# Substitutions in a minibinder against a bacterial GCN5-like N-acetyltransferase

Target, a bacterial GCN5-like N-acetyltransferase: MTDDICIEWQVCGFEELTPGLLYELLKLRVDVFVVEQACAYPELDGKDQLADTRHLIGRVQDGSLAAYARILAPGVRFSDISFGRVVVAPLYRKKGLGHLLMKQILAAAGQLWPGCHITISAQTYLTAFYRSHGFVPVSDSYPEDGIDHIDMTHNPV

Starting minibinder: SPEEQELKDYIKVIELLITQAIKLLKINKEQSQEYLLMGILIYEYFLKRAKELGNEKALKKAEEIKERLKELYNSYDYAPEELKEIYNKVLN

The predicted pose of the binder on its target:
């Protein structure tokens, strides 16, 4: 049984983000990927403000940002739909929120681009997690920024 | 007021973006420039909103932010075409 966290989910284009929400999601991404993980890849890559990019946001009852992902239209990163910047805020980790976030990503992708496959570049240690959500590997393992990755695909939702 | 909080939030975003751009100047120029590019974009939204609301304090702050963005832009030896375009459209 997961914790009884009630999450309000919303999907926003860049121009629908209030500046307060934009601040929160950018700070969360910087705090987790740049500061905590020291990721070498570009955190800002010009894709946040693209017209078809979608920001998936999960908030708890008090309005705090608990979960986030960025969903990219077909043709932006892969010919398929893609997503990344998948993060659960540190305070809400280990409460099953990653699985709830994944379900929301899949639902949004299926609504936004019906009939399209989804492809991601996943860190290999997360392969079992993505398999449990219907992803299957479609490449060999390869290094990216010193960490092993594998491309995985999901059938249209 | 909700409108004053909205304007304050724009300033917070811009300041975060400027802070990151400055931190990266000597470390990763391309990343520094991506932060500046988004900073100029959000400044454009901020300025438009401040004018719509007729908020004189925010308009005064906008002039301060404009000078900071211009100084940062001018600190680079070169700029990618997208950054040049938004700089000229919004700040120049």
């Amino acid at each position: 049984m997961t914790d009884d966290i009630c999450i309000e989910w919303q999907v926003c284009g860049f121009e629908e983000l209030t500046p307060g929400l934009l601040y929160e999601l950018l700070k969360l991404r910087v705090d987790v990927f740049v500061v905590e993980q020291a990721c070498a890849y570009p955190e800002l890559d010009g894709k946040d403000q693209l017209a078809d990019t979608r920001h998936l946001i999960g908030r708890v009852q008090d309005g705090s940002l608990a979960a986030y992902a960025r969903i990219l239209a077909p043709g932006v990163r892969f010919s398929d739909i893609s997503f990344g910047r998948v993060v659960v805020a540190p305070l809400y980790r280990k409460k099953g929120l990653g699985h709830l976030l994944m379900k929301q990503i899949l639902a949004a992708a299926g609504q936004l681009w019906p009939g399209c496959h989804i492809t991601i570049s996943a860190q290999t240690y997360l392969t079992a997690f993505y398999r449990s959500h219907g992803f299957v590997p479609v490449s060999d393992s390869y290094p990216e920024d010193g960490i092993d990755h594998i491309d995985m695909t999901h059938n249209p939702v | 007021s909700p409108e004053e909080q909205e304007l304050k939030d724009y300033i917070k975003v811009i300041e975060l973006l400027i802070t990151q751009a400055i931190k990266l100047l000597k470390i990763n120029k391309e990343q520094s420039q991506e932060y500046l590019l988004m900073g100029i974009l959000i400044y454009e939204y901020f300025l438009k909103r401040a004018k719509e609301l007729g908020n004189e304090k925010a308009l005064k702050k906008a002039e301060e932010i404009k000078e900071r963005l211009k100084e940062l832009y001018n600190s680079y030896d070169y700029a990618p075409e997208e950054l040049k375009e938004i700089y000229n459209k919004v700040l120049n």

All structures and outcomes here were computed, not measured, with the effect of each sequence change inferred from how a predictive model rated the interface.

## The binder's first helix and the target's P19 to K27 stretch

Trial 1 put L16->V and E34->V into the starting design, the initial reference, and the pair was predicted to be very harmful. The binder's L16, on its first helix, had rested against the target's Y23 and K27, while E34, on its second, had lain against L44 in a target loop. The variant could not be placed reliably on the target. Valine is shorter than either residue and less comfortable in a helix, so either substitution could have been responsible.

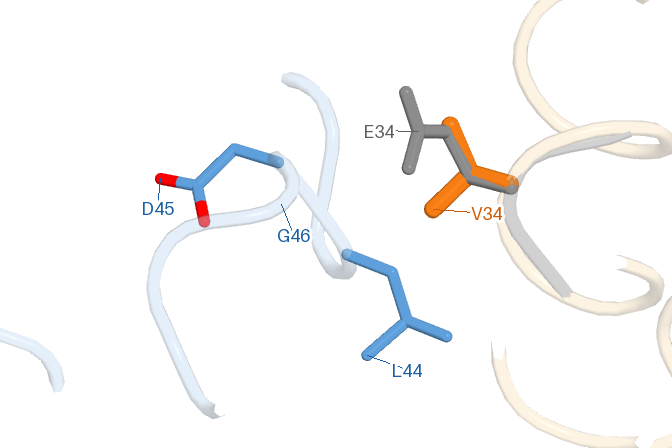
E34->V is shown near the target's L44, D45 and G46 with the variant overlaid on the reference pose, the old side chain gray, the new one orange and target residues blue. Only one of the repeated predictions is pictured each time, with dashes for its possible hydrogen bonds; only those that persist from model to model count as bonds in the text.

With Y10->P and L17->I in trial 2, the modelled interaction got much weaker. The binder's Y10 had covered the target's P19, and L17 had only grazed the target's L26 and L44. No dependable pose remained. Proline removes the aromatic ring and disrupts a helix's backbone hydrogen bonding, which made it the likelier cause, though it was not tested alone.

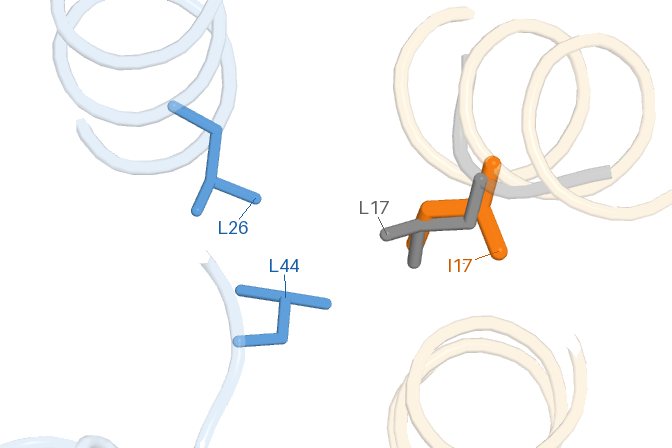
L17->I is shown beside the target's L26 and L44, with the variant overlaid on the reference pose.

Trial 3 made Y10->L alone, which was predicted to diminish binding sharply. Leucine is hydrophobic and suits a helix, yet the binder's placement again became uncertain. Aromatic rings stack well on proline, so the target's P19 may have needed a flat face that leucine could not offer.

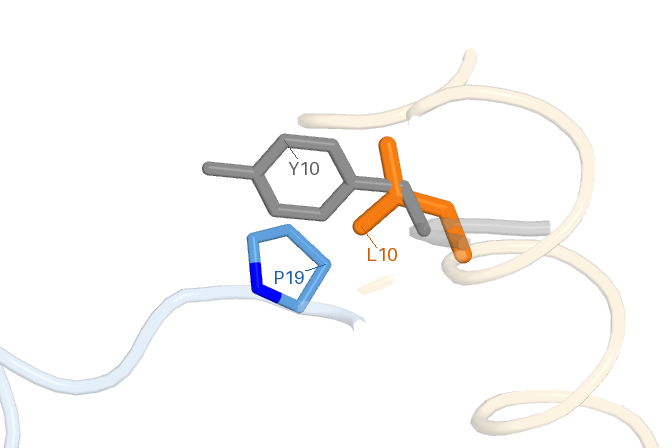
Y10->L is shown next to the target's P19.

K12->V, in trial 4, was also predicted to be strongly harmful. The binder's K12 had lain against the target's Y23, and with valine there was no trustworthy complex to inspect. Lysine can lay its long, flexible chain along a tyrosine ring while keeping its charge in water, and valine probably lacked the reach.

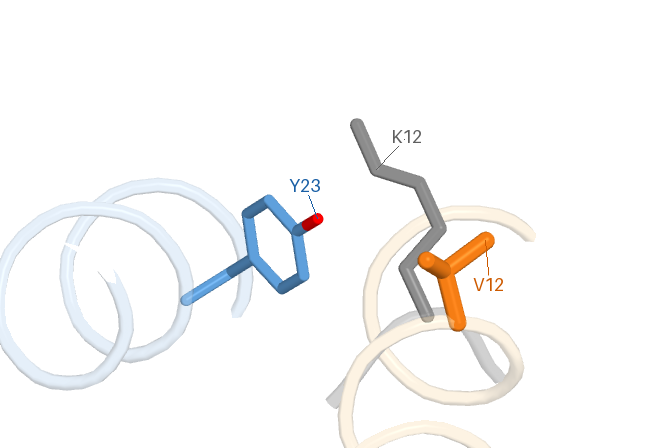
K12->V is shown by the target's Y23, with the variant superimposed on the reference pose.

In trial 5, V13->M left the modelled interaction far weaker. The binder's V13 had nestled among the target's P19, L22 and Y23, whereas the methionine variant found no convincing position. Both residues are hydrophobic, which suggested that the longer side chain overfilled a tight space.

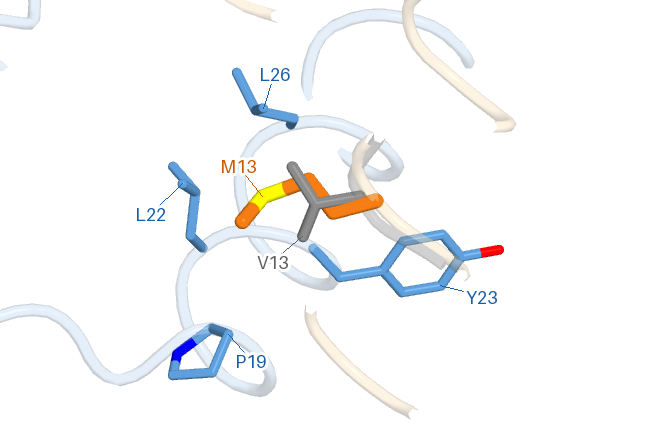
V13->M is shown among the target's P19, L22, Y23 and L26, with the variant overlaid on the reference pose.

Trial 6 combined D9->E with Y10->L and was predicted to diminish binding severely. The binder's D9 had sat against the target's P19 and G20, next to the contact made by Y10, and the variant had no reliable pose. Since Y10->L had done as much by itself, this said little about glutamate at position 9, except that it did not compensate.

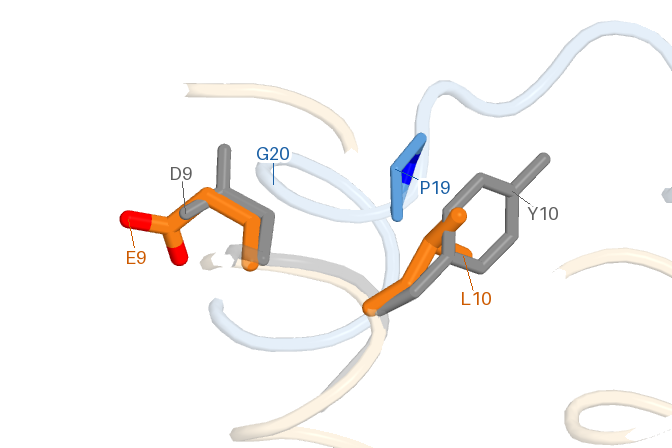
D9->E and Y10->L are shown near the target's P19 and G20, with the variant superimposed on the reference pose.

## The binder's second helix and the target's A40 to Q49 loop

Y10->F and Q31->F, paired in trial 7, were predicted to be harmful, though less so than the earlier substitutions. The binder's F10 still met the target's P19, consistent with a role for the ring. On the second helix, Q31 had touched the target's P42 and hydrogen-bonded to the backbone of its L44. F31 lay against the target's A40, Y41 and P42 but could not make that bond. The binder's L16 also picked up the target's L26, while V13 lost P19. The missing hydrogen bond was a plausible cost, but so was the missing tyrosine hydroxyl.

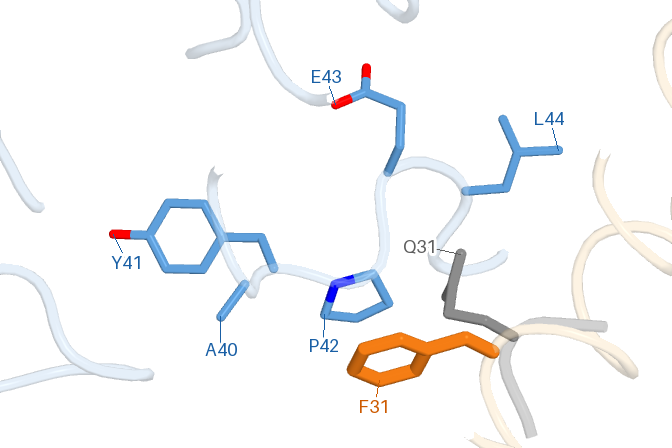
Q31->F is shown against the target's A40, Y41, P42, E43 and L44.

Trial 8 introduced K12->W and L37->T, and the modelled interaction weakened greatly. The binder's W12 still contacted the target's Y23, as lysine had. L37, on the second helix, had only brushed the target's Q49, and T37 made no consistent contact. These small differences did not explain so large a drop. Tryptophan may have fitted poorly, or threonine may have unsettled the helix.

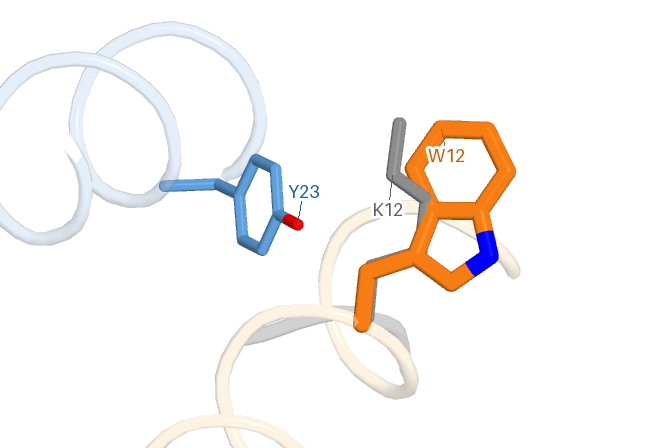
K12->W is shown alongside the target's Y23.

E34->M, the sole substitution in trial 9, was predicted to boost binding. The binder's M34 kept the contact that glutamate had made with the target's L44 and extended it to D45. The binder's Q31 also gained a hydrogen bond to the backbone of the target's E43. This loop is acidic, so methionine probably relieved some charge repulsion while giving L44 a long, nonpolar partner. The valine in trial 1 had removed the charge too, but it was shorter and came with another substitution. The M34 design became the reference.

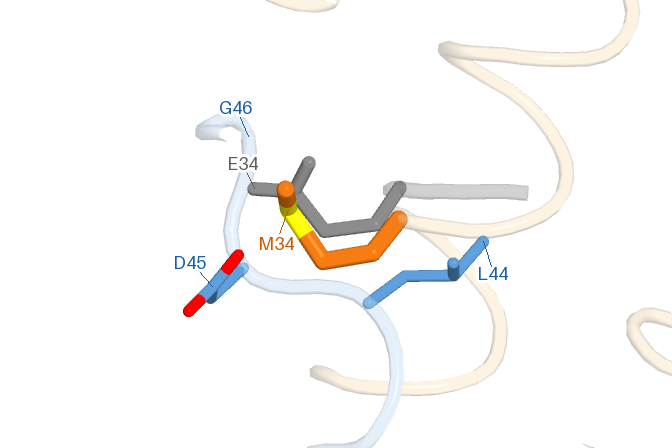
E34->M is shown beside the target's L44, D45 and G46.

## The target's P19 and L22 patch

Trial 10 added E6->R and I42->V to the new reference, with a large predicted loss of binding. The binder's E6, early in the first helix, had touched the target's P19, and I42, on the second, had sat against the target's F14 and L22. The variant could not be docked with any certainty. Either the charge reversal or the trimming of a hydrophobic contact might have been the cause.

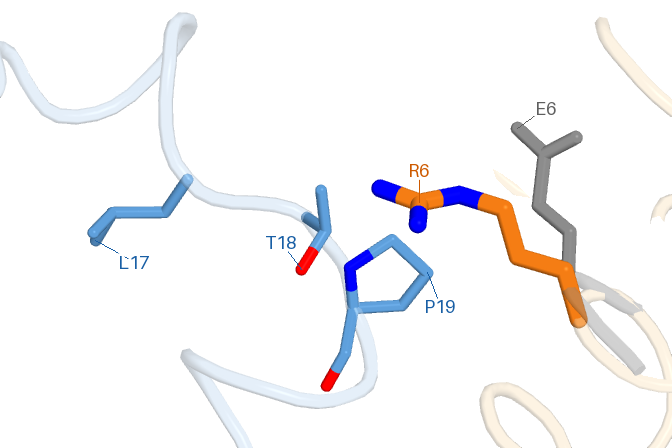
E6->R is shown near the target's L17, T18 and P19, with the variant overlaid on the reference pose.

The modelled interaction became much weaker with Y10->M in trial 11. Without the binder's tyrosine over the target's P19, the pose was once more unreliable. Methionine can adapt to many nonpolar surfaces, so this result reinforced the inference that hydrophobicity was not enough here.

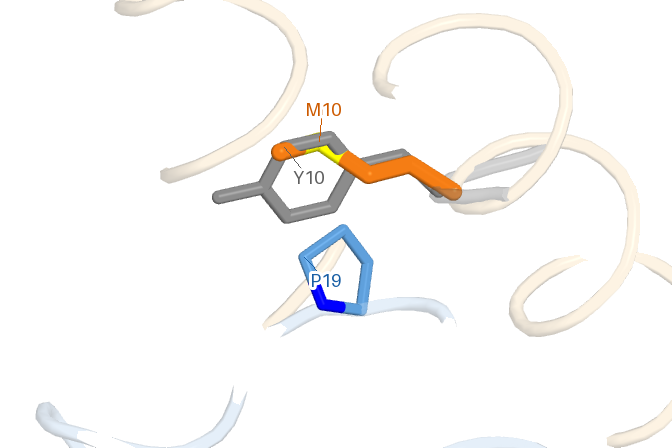
Y10->M is shown by the target's P19, with the variant superimposed on the reference pose.

Trial 12 brought together D9->A and V13->Y, a combination predicted to be highly harmful. In the reference, the binder's D9 met the target's P19 and G20, and V13 met L22 and Y23. The variant had no credible placement. Crowding by tyrosine would agree with the V13->M result, although shortening D9 may have contributed.

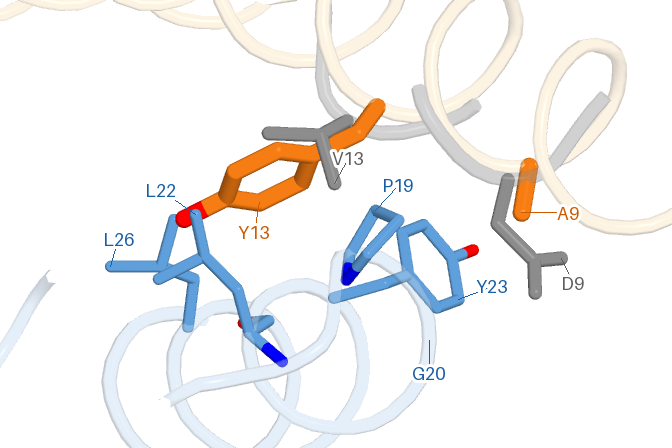
V13->Y and D9->A are shown near the target's P19, G20, L22, Y23 and L26, with the variant overlaid on the reference pose.

Y10->E, in trial 13, was predicted to diminish binding drastically. It replaced the binder's ring on the target's P19 with a carboxylate, and the model could not settle on a complex. Like leucine and methionine, glutamate had no aromatic face, and its charge was probably a further liability against proline.

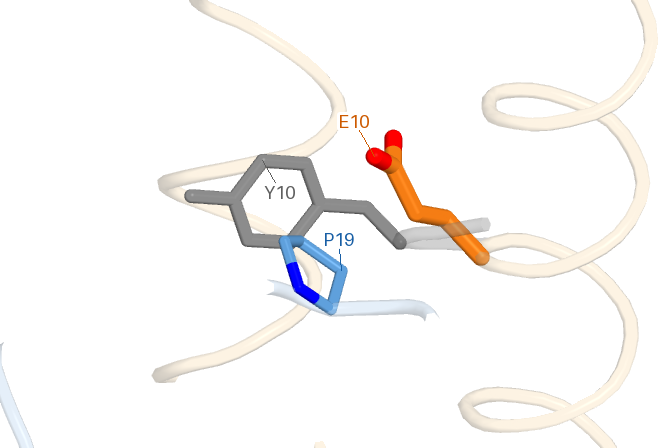
Y10->E is shown next to the target's P19.

## The target's Y23 to V35 surface and E15

In trial 14, Q20->W and Y45->K together were predicted to be helpful. The binder's Q20, on the first helix, had reached only the target's V30, whereas W20 spread across the target's V30, V34 and V35. On the second helix, the binder's Y45 had hydrogen-bonded to the target's E15, and K45 formed a salt bridge with it instead. The binder's L16 gained the target's L26, while L41 lost the target's F14. A broad ring over valines and a positive charge beside glutamate both made chemical sense, but their contributions were not separated. Both were carried forward with M34 as the reference.

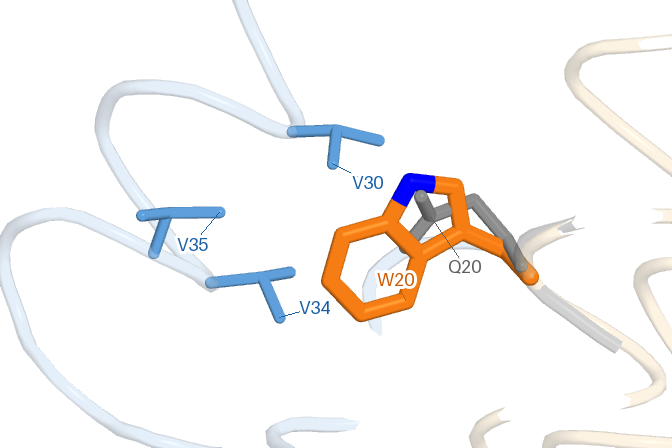
Q20->W is shown against the target's V30, V34 and V35.

Trial 15 tested L16->E, and the modelled interaction got far weaker. The binder's L16 had lain against the target's Y23, L26 and K27, but E16 only skimmed Y23 and formed no salt bridge with K27. The binder's V13 also lost the target's L22, and W20 lost the target's V30 and V34, although M38 gained F14. A charge in this largely nonpolar site apparently loosened the first helix on both sides of the substitution.

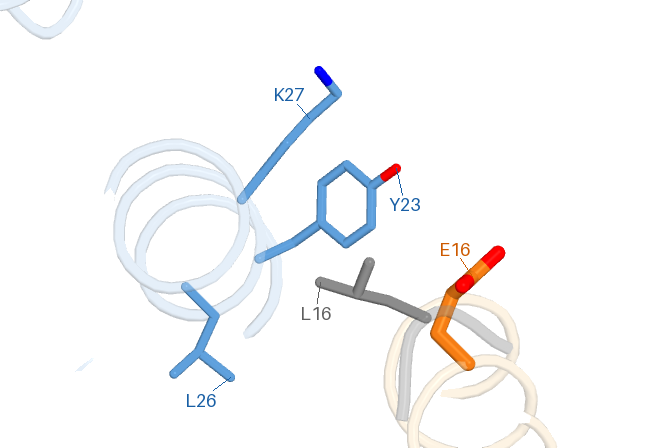
L16->E is shown near the target's Y23, L26 and K27.

L24->I, in trial 16, was predicted to be harmless, leaving the interaction about the same. Neither side chain at this position on the binder's first helix held a lasting contact with the target, which probably explained the tolerance. The reference stayed unchanged.

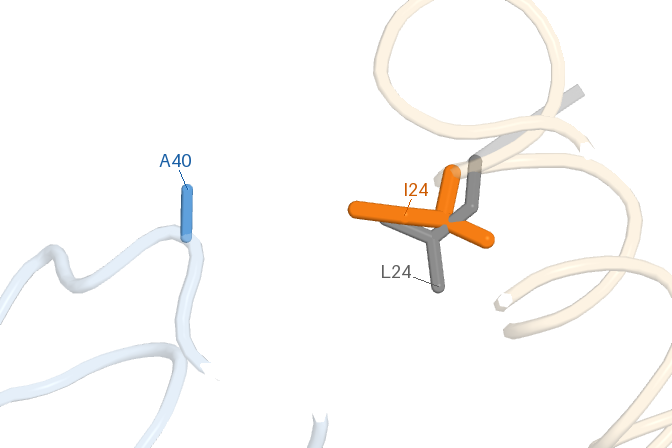
L24->I is shown with the target's A40.

## The whole interface

The best design was the one from trial 14, carrying Q20->W, E34->M and Y45->K. Its interface was modelled with confidence, and its predicted binding was much stronger than that of the starting design.

Final minibinder: SPEEQELKDYIKVIELLITWAIKLLKINKEQSQMYLLMGILIYEKFLKRAKELGNEKALKKAEEIKERLKELYNSYDYAPEELKEIYNKVLN

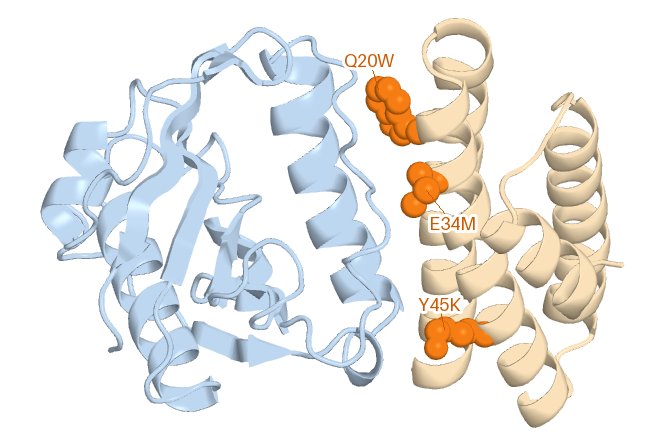
The whole final complex is shown with the target pale blue, the binder pale orange and the side chains that differ from the start as orange spheres.

On the binder's first helix, the predictions favored tyrosine at 10 over the target's P19, a long, flexible lysine at 12 along Y23, a compact valine at 13 by L22, and leucine at 16 against Y23, L26 and K27. Tryptophan at 20 suited the target's valine patch, as did lysine at 45, on the second helix, opposite the target's E15, though these were only assessed together.

Facing the target's acidic loop, the predictions favored methionine over glutamate at binder position 34 and, less certainly, a hydrogen-bonding glutamine at 31. The binder's Y35, M38, L41 and I42 supplied further nonpolar contacts but were never varied individually.

The clearest things to avoid, according to the predictions, were a nonaromatic residue at binder position 10, a short, branched one at 12, a bulkier one at 13 and a negative charge at 16.